Side-chain replacements in a minibinder against a bacterial spermine/spermidine acetyltransferase

The site on this bacterial spermine/spermidine acetyltransferase posed a problem of mixed shape and chemistry. It was largely helical, with bulky tryptophans and tyrosines set among small alanines, aliphatic side chains and glutamates. A binder had to cover an uneven nonpolar surface while accommodating the charges and backbone polar groups around it. The starting design, a 94-residue minibinder, met this surface mainly with its β-strands.

Target sequence: MVELRKINRDNYEECLNLHTTDTNVDFVDPVAWSLAEAWVLYDDSRPFAIYADNVMVGYVLMYIGENNPQIINFMIDSRFQKRGYGSAAARLCVEYLWKEYNASRISLPVNLENITAQKFWSNIGFEITDDMEDGYLYMRLYIPEKYV

Starting binder sequence: SRAFELDRRTGAAFGFERDDDDPLRPYALLLAAMPPPGSPDPTDLRLRAFLLWNENGRARRREISLREAARIAREDIGLDLTFDTPTSFTVSPS

In silico complex, binder last:
Amino acid sequence: MVELRKINRDNYEECLNLHTTDTNVDFVDPVAWSLAEAWVLYDDSRPFAIYADNVMVGYVLMYIGENNPQIINFMIDSRFQKRGYGSAAARLCVEYLWKEYNASRISLPVNLENITAQKFWSNIGFEITDDMEDGYLYMRLYIPEKYV
Amino acid sequence: SRAFELDRRTGAAFGFERDDDDPLRPYALLLAAMPPPGSPDPTDLRLRAFLLWNENGRARRREISLREAARIAREDIGLDLTFDTPTSFTVSPS
């Protein structure tokens, strides 16, 4: 069973050890940057650890400020990929924003060159838009009033 | 209330202090081993420090010196940073 759990003093170090690939493009832990950003945006950010059967498998940061709900950072640790955890967690994020913040539209940025991530979010229901910013494009999901 | 703090061997650490009159409040301190700015060699790592803060609802960040990072950690967070090698540090309570 996949679930989103709050990040606290008992589990944040485990979050910092999550990793996606062995790429050398960025040597700074992306989760550390995301948590620092979440802390300074305290009122508008919602960071979570992703668990599957009491095992931490991933991390997500959601933003709720400016009436502009977004999924900013989303990752499944490379040890746990290709098990359906990403899809399950993504649907929980959509449900969370809809239920807790009445979101009717959710946006997310994705790297223009990351075709795999674009296909992943398209399979969840997000659509590519013409909105681009600094090498990123925005994808959007519109939640109809009857989404239950 | 005091934010949670990171004590990591992976080259990242941050801490928070709430202060009603400080324009950097809340803030985060992050240390990481990474190449110097503009370096073409990804294996030439140096310990670098960054301060993050909220500016009008937007996250901002600025690189700071290791000396300034150590001062902030000690004075605002109660942690002593000891710089062991060009890429590593140790954290202990003050």

All structures and outcomes described here were predicted by computation, and none was measured. Each variant was compared with the parent sequence, meaning the best design up to that point, and every replacement was made in the binder.

Variant 1. P26R, in the binder's third strand, ranked higher than the starting design. The proline had only grazed target V40, whereas the arginine lay against target W39 and Y42. The binder shifted, its F16 gaining a backbone hydrogen bond to target W39 and its E17 settling against the same tryptophan. Arginine's long chain and flat guanidinium group suit aromatic rings, and removing proline restores a backbone NH to the strand, so either effect may have contributed. P26R was carried forward.

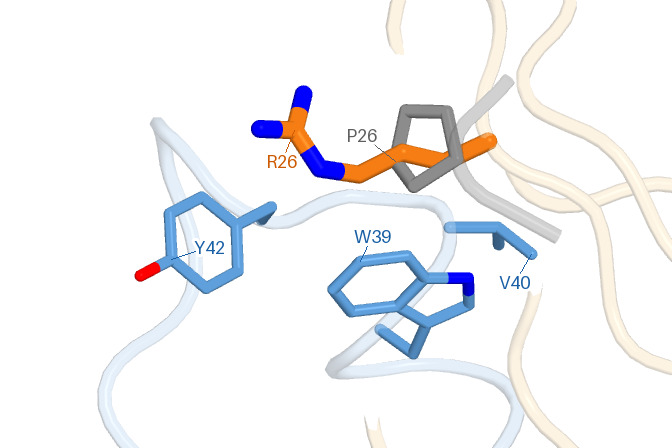
P26R beside target W39, V40 and Y42, with the old side chain in gray, the new one in orange and the target residues in blue. Each close-up shows one of several predicted models, with close polar atoms joined by dashes; the text counts only contacts that most of the models share.

Variant 2. With L52S, in the fourth strand, the modelled interface deteriorated. Leucine had rested on target W33 and A36, while serine managed only a light touch on target V40. Elsewhere, binder A3 lost target W39 and binder P35 picked up target F27. A short polar side chain probably left uncovered the nonpolar patch that leucine had shielded. The parent sequence kept its leucine.

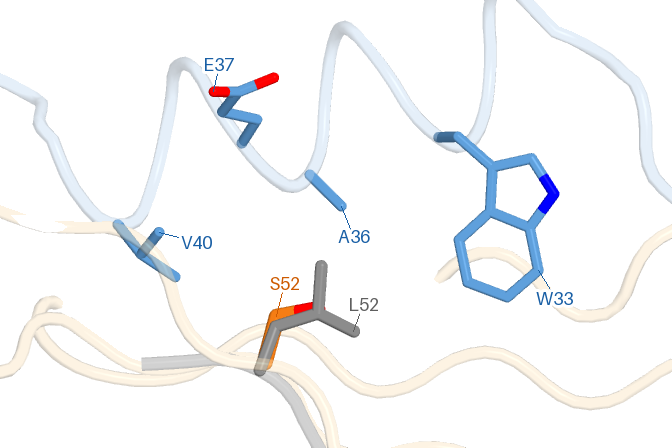
L52S with target W33, A36, E37 and V40.

Variant 3. G15I, in the second strand, ranked lower. Glycine had scarcely reached target W39, and isoleucine packed against it, but the binder moved in the process. The branched side chain may have displaced the strand from a better position, so that added contact with the tryptophan did not amount to a better fit. Glycine was retained.

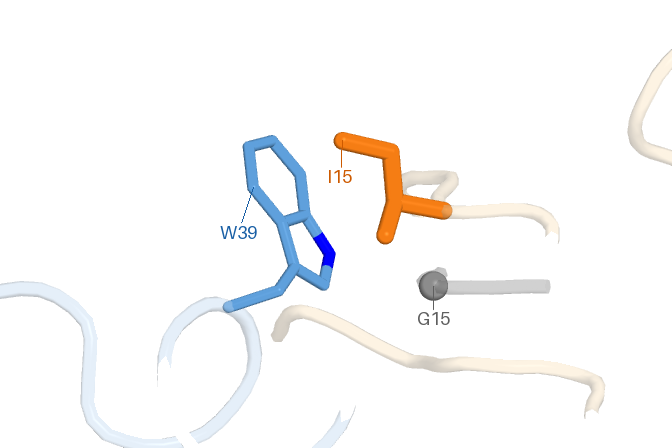
G15I next to target W39.

Variant 4. L6F+L52F+R58K left the ranking essentially unchanged. In a binder loop, F6 kept leucine's contact with target L16 and added A32. On the fourth strand, F52 still covered target W33 and A36 and also reached E37. On the fifth, K58 gave up arginine's salt bridge to target E133 and merely brushed target L41. Extra packing may have offset the lost ion pair, or all three replacements may have mattered little. None was carried forward.

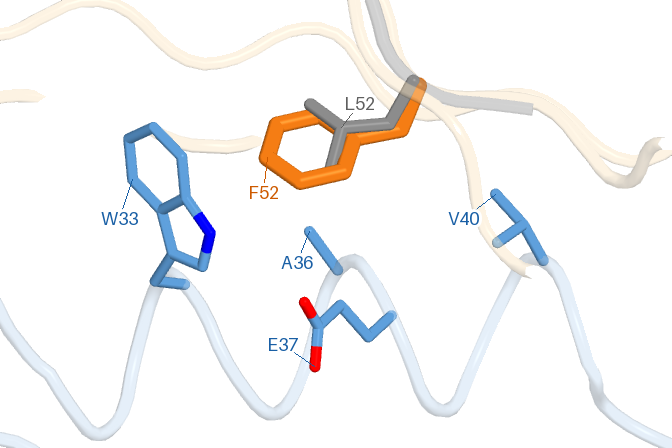
L52F with target W33, A36, E37 and V40.

Variant 5. E17K, in the second strand, ranked about level with the parent sequence. Glutamate had leaned on target W39, and lysine hardly touched it. Since both a reversed charge and a looser contact were tolerated, this side chain appeared to contribute little. The glutamate stayed.

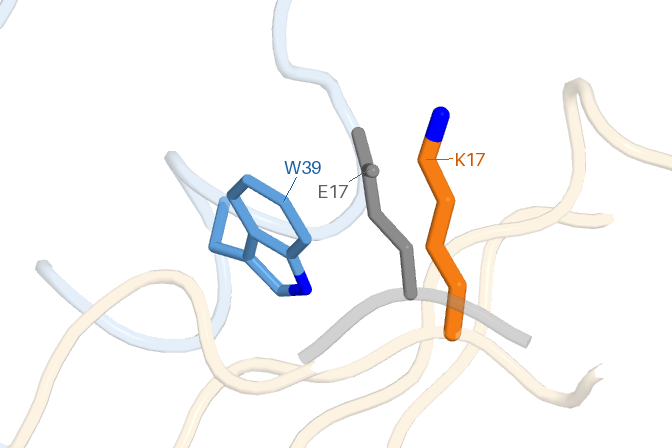
E17K next to target W39.

Variant 6. E17R+R26S+R58K ranked far lower. Binder position 17 exchanged its contact with target W39 for one with Y42. Serine at binder position 26 only skimmed target W39 and V40, where arginine had covered both aromatic rings. Binder K58 preserved the salt bridge to target E133 this time, although binder N54 lost its packing against target L41. The shortened side chain at 26 was a plausible cause, but this combination could not isolate it. The parent sequence stood.

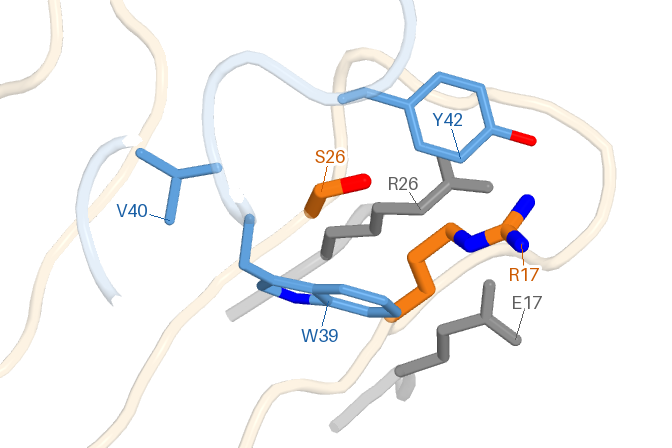
R26S and E17R with target W39, V40 and Y42.

Variant 7. After A28G, in the third strand, the modelled interface deteriorated. The alanine methyl group had sat against target A36, and glycine lost that contact, lying only at the fringe of target W39 and V40. Removing the methyl probably opened a small gap, and glycine's flexibility may also have weakened the strand. Alanine was kept.

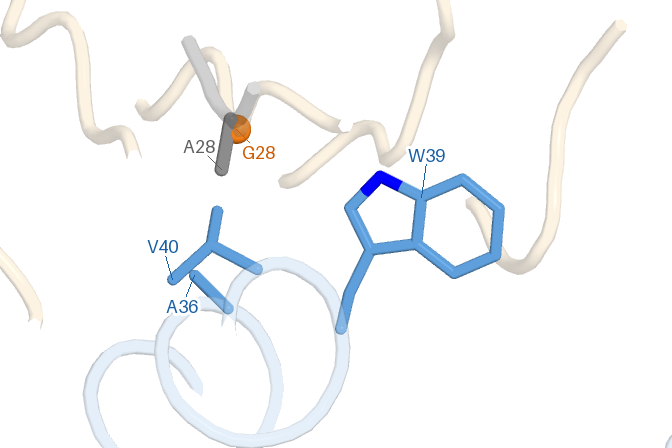
A28G with target A36, W39 and V40.

Variant 8. A3T+A28Y+L30V ranked far below the parent sequence. Beforehand, binder A3 in the first strand had met target W39, while binder A28 and L30 in the third had met target A36 and W33, respectively. The variant could not be placed reliably on the target, so there were no new contacts to interpret. Tyrosine may have been too large for the space that alanine occupied, but the other replacements could not be cleared of blame. All were discarded.

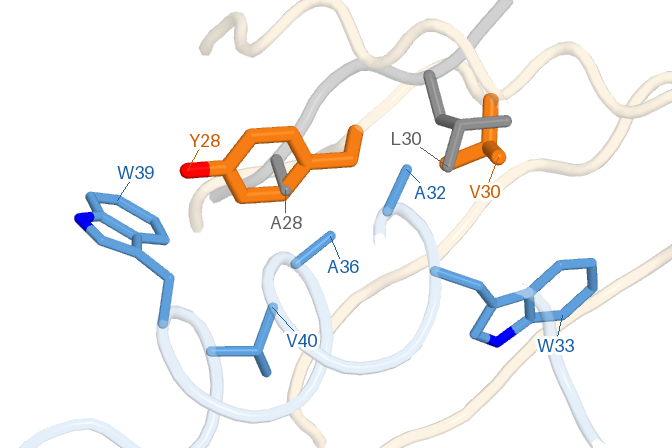
A28Y and L30V with target A32, W33, A36, W39 and V40.

Variant 9. R26M, in the third strand, ranked lower. Methionine still lay against target W39 and Y42 and added V40, but binder A3 and E17 both lost contact with target W39. A long nonpolar chain thus seemed an incomplete substitute for arginine, perhaps because it lacked the flat, charged group that interacts favorably with aromatic faces. Arginine remained in the parent sequence.

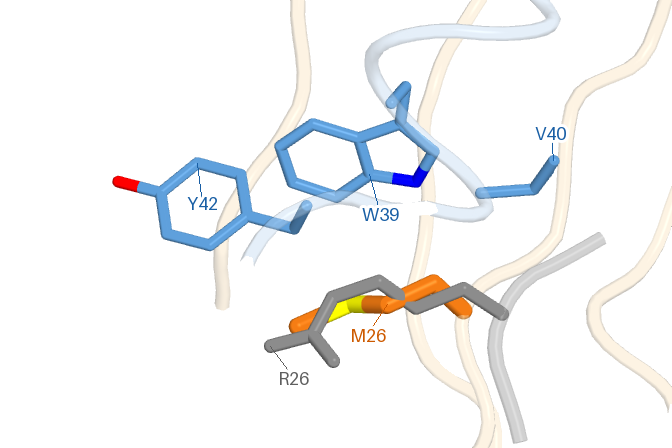
R26M among target W39, V40 and Y42.

Variant 10. With F16N+R26Y+R58I, the modelled interface deteriorated sharply. Binder N16 lost the backbone hydrogen bond to target W39, and binder I58 traded the salt bridge with target E133 for a faint contact with L41. Tyrosine at 26 touched target V40 as well as arginine's partners W39 and Y42, yet the binder shifted and its E17 came away from the tryptophan. Asparagine offers the same backbone groups as phenylalanine, so the missing hydrogen bond probably reflected a change in strand placement. No single replacement could be held responsible, and none was kept.

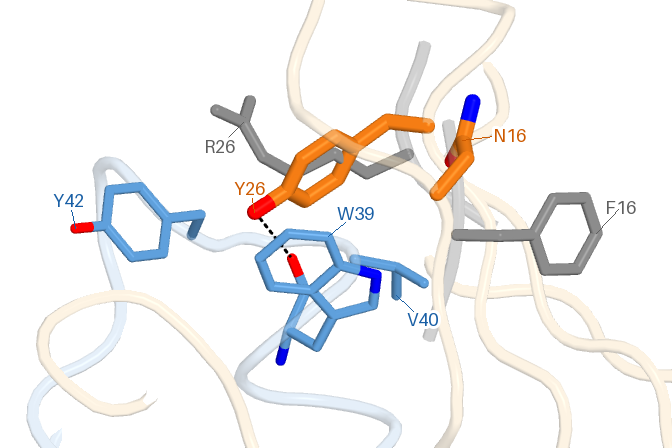
R26Y and F16N with target W39, V40 and Y42.

Variant 11. R26S on its own ranked far lower. Arginine's packing on target W39 and Y42 disappeared, and serine found no lasting partner. As the binder moved, its F16 lost the backbone hydrogen bond to target W39, its E17 left that residue, and its L6 left target L16. This suggested that arginine helped hold the neighboring strand in place, and that R26S could have sufficed to explain variant 6. The parent sequence was unchanged.

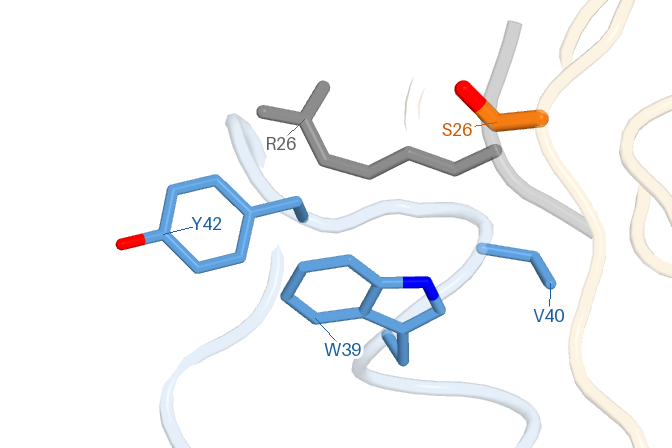
R26S beside target W39, V40 and Y42.

Variant 12. A13I, in the second strand, improved the modelled interface. Alanine had made no consistent contact, whereas isoleucine reached target A32, L35 and A36. The binder resettled, with its R2 forming a salt bridge to target E13 and its R9 meeting target H19. In exchange, binder A3 and F4 left target W39, and binder L6 left target L16. Isoleucine favors strands, and it probably filled nonpolar space left open by the target's small alanines. The same side chain had fared differently at binder position 15, where it faced a bulky tryptophan. A13I joined P26R in the parent sequence.

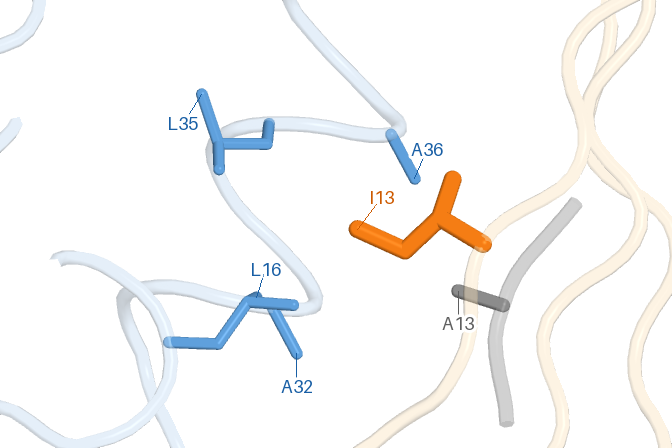
A13I with target L16, A32, L35 and A36.

Variant 13. L30S, in the third strand, ranked lower. Leucine had spanned target A32 and W33, and serine held only W33. The binder shifted, losing the contacts of its R2, R9 and A28 with target E13, H19 and A36, respectively. Binder F4 regained target W39 and binder R58 formed a salt bridge with target E133, evidently without making up the difference. As at binder position 52, serine seemed too small and polar for the surface around target W33. Leucine was retained.

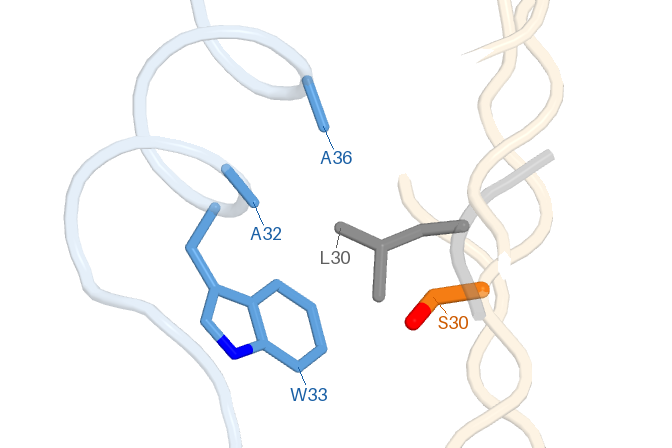
L30S with target A32, W33 and A36.

Variant 14. F16Y+R26K+A59Y caused a large deterioration in the modelled interface. Binder Y16 preserved the backbone hydrogen bond to target W39, and binder K26 kept target W39 and Y42 but lost V40, which arginine had touched in this parent sequence. On the fifth strand, binder Y59 added target V40 to alanine's partners E37 and L41. Farther away, binder R2 and R9 lost target E13 and H19. The modest local changes did not explain so large a drop, and no replacement was isolated. All were dropped.

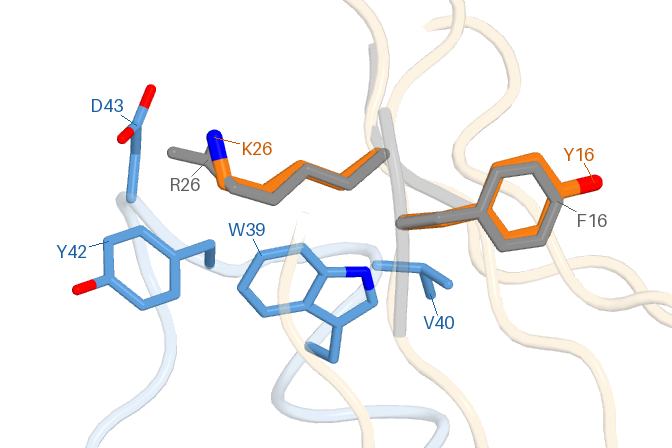
R26K and F16Y with target W39, V40, Y42 and D43.

Variant 15. R2K+R9N+T85S ranked higher. In the binder's first strand, K2 maintained the salt bridge to target E13, and in a loop, N9 rested on target H19 as arginine had. Binder position 85, in the sixth strand, made no stable target contact before or after. The contacts therefore did not account for the gain, which could be credited only to the set. All three replacements were carried forward.

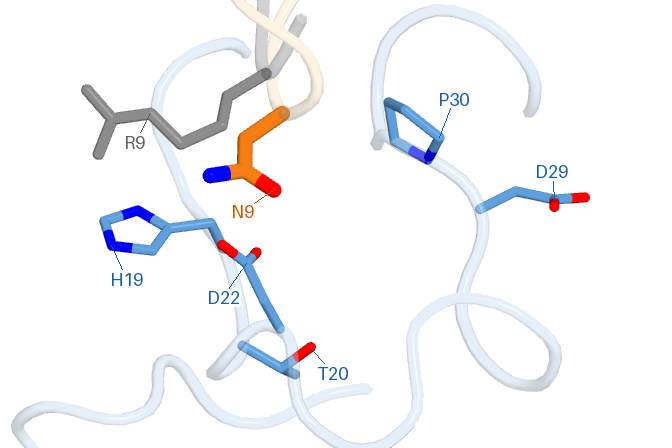
R9N with target H19, T20, D22, D29 and P30.

Variant 15 was the best design overall, carrying R2K+R9N+A13I+P26R+T85S. It ranked far higher than the starting design, and its interface was predicted with confidence.

Final binder sequence: SKAFELDRNTGAIFGFERDDDDPLRRYALLLAAMPPPGSPDPTDLRLRAFLLWNENGRARRREISLREAARIAREDIGLDLTFDSPTSFTVSPS

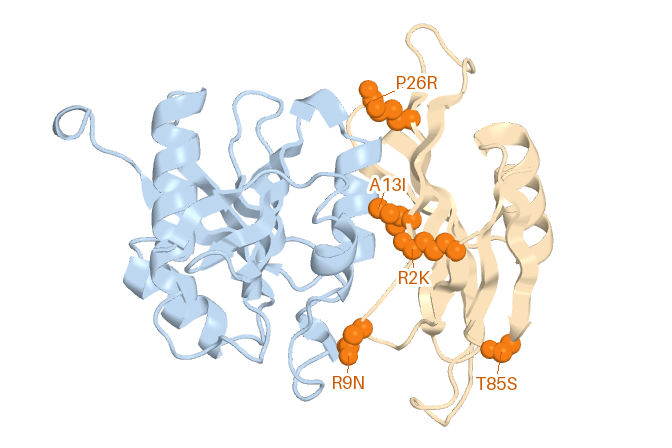
The whole final complex, with the target in pale blue, the binder in pale orange and the side chains that differ from the start as orange spheres.

The predictions favored a binder whose strands fitted closely over the target's surface from A32 to Y42. Arginine was the best residue tried at binder position 26, against target W39 and Y42, and a branched nonpolar isoleucine at binder position 13 suited target A32, L35 and A36. Binder positions 30 and 52 favored substantial hydrophobic side chains near target W33 and A36, and position 28 favored alanine over glycine. Backbone hydrogen bonds from binder F16 and Y27 to target W39, and a hydrogen bond from binder N54 to the backbone of target V40, accompanied this core. Binder F50 and R61 also covered target W33, though neither was varied. At the periphery, the best design paired a positive charge at binder position 2 with target E13.

The predictions disfavored serine at binder positions 26, 30 and 52, methionine at 26, glycine at 28 and isoleucine at 15. Tyrosine at 28 or 59 remained suspect, having been tried only in combinations. Added bulk appeared most useful where it reached uncovered target surface while leaving the backbone hydrogen bonds to target W39 intact.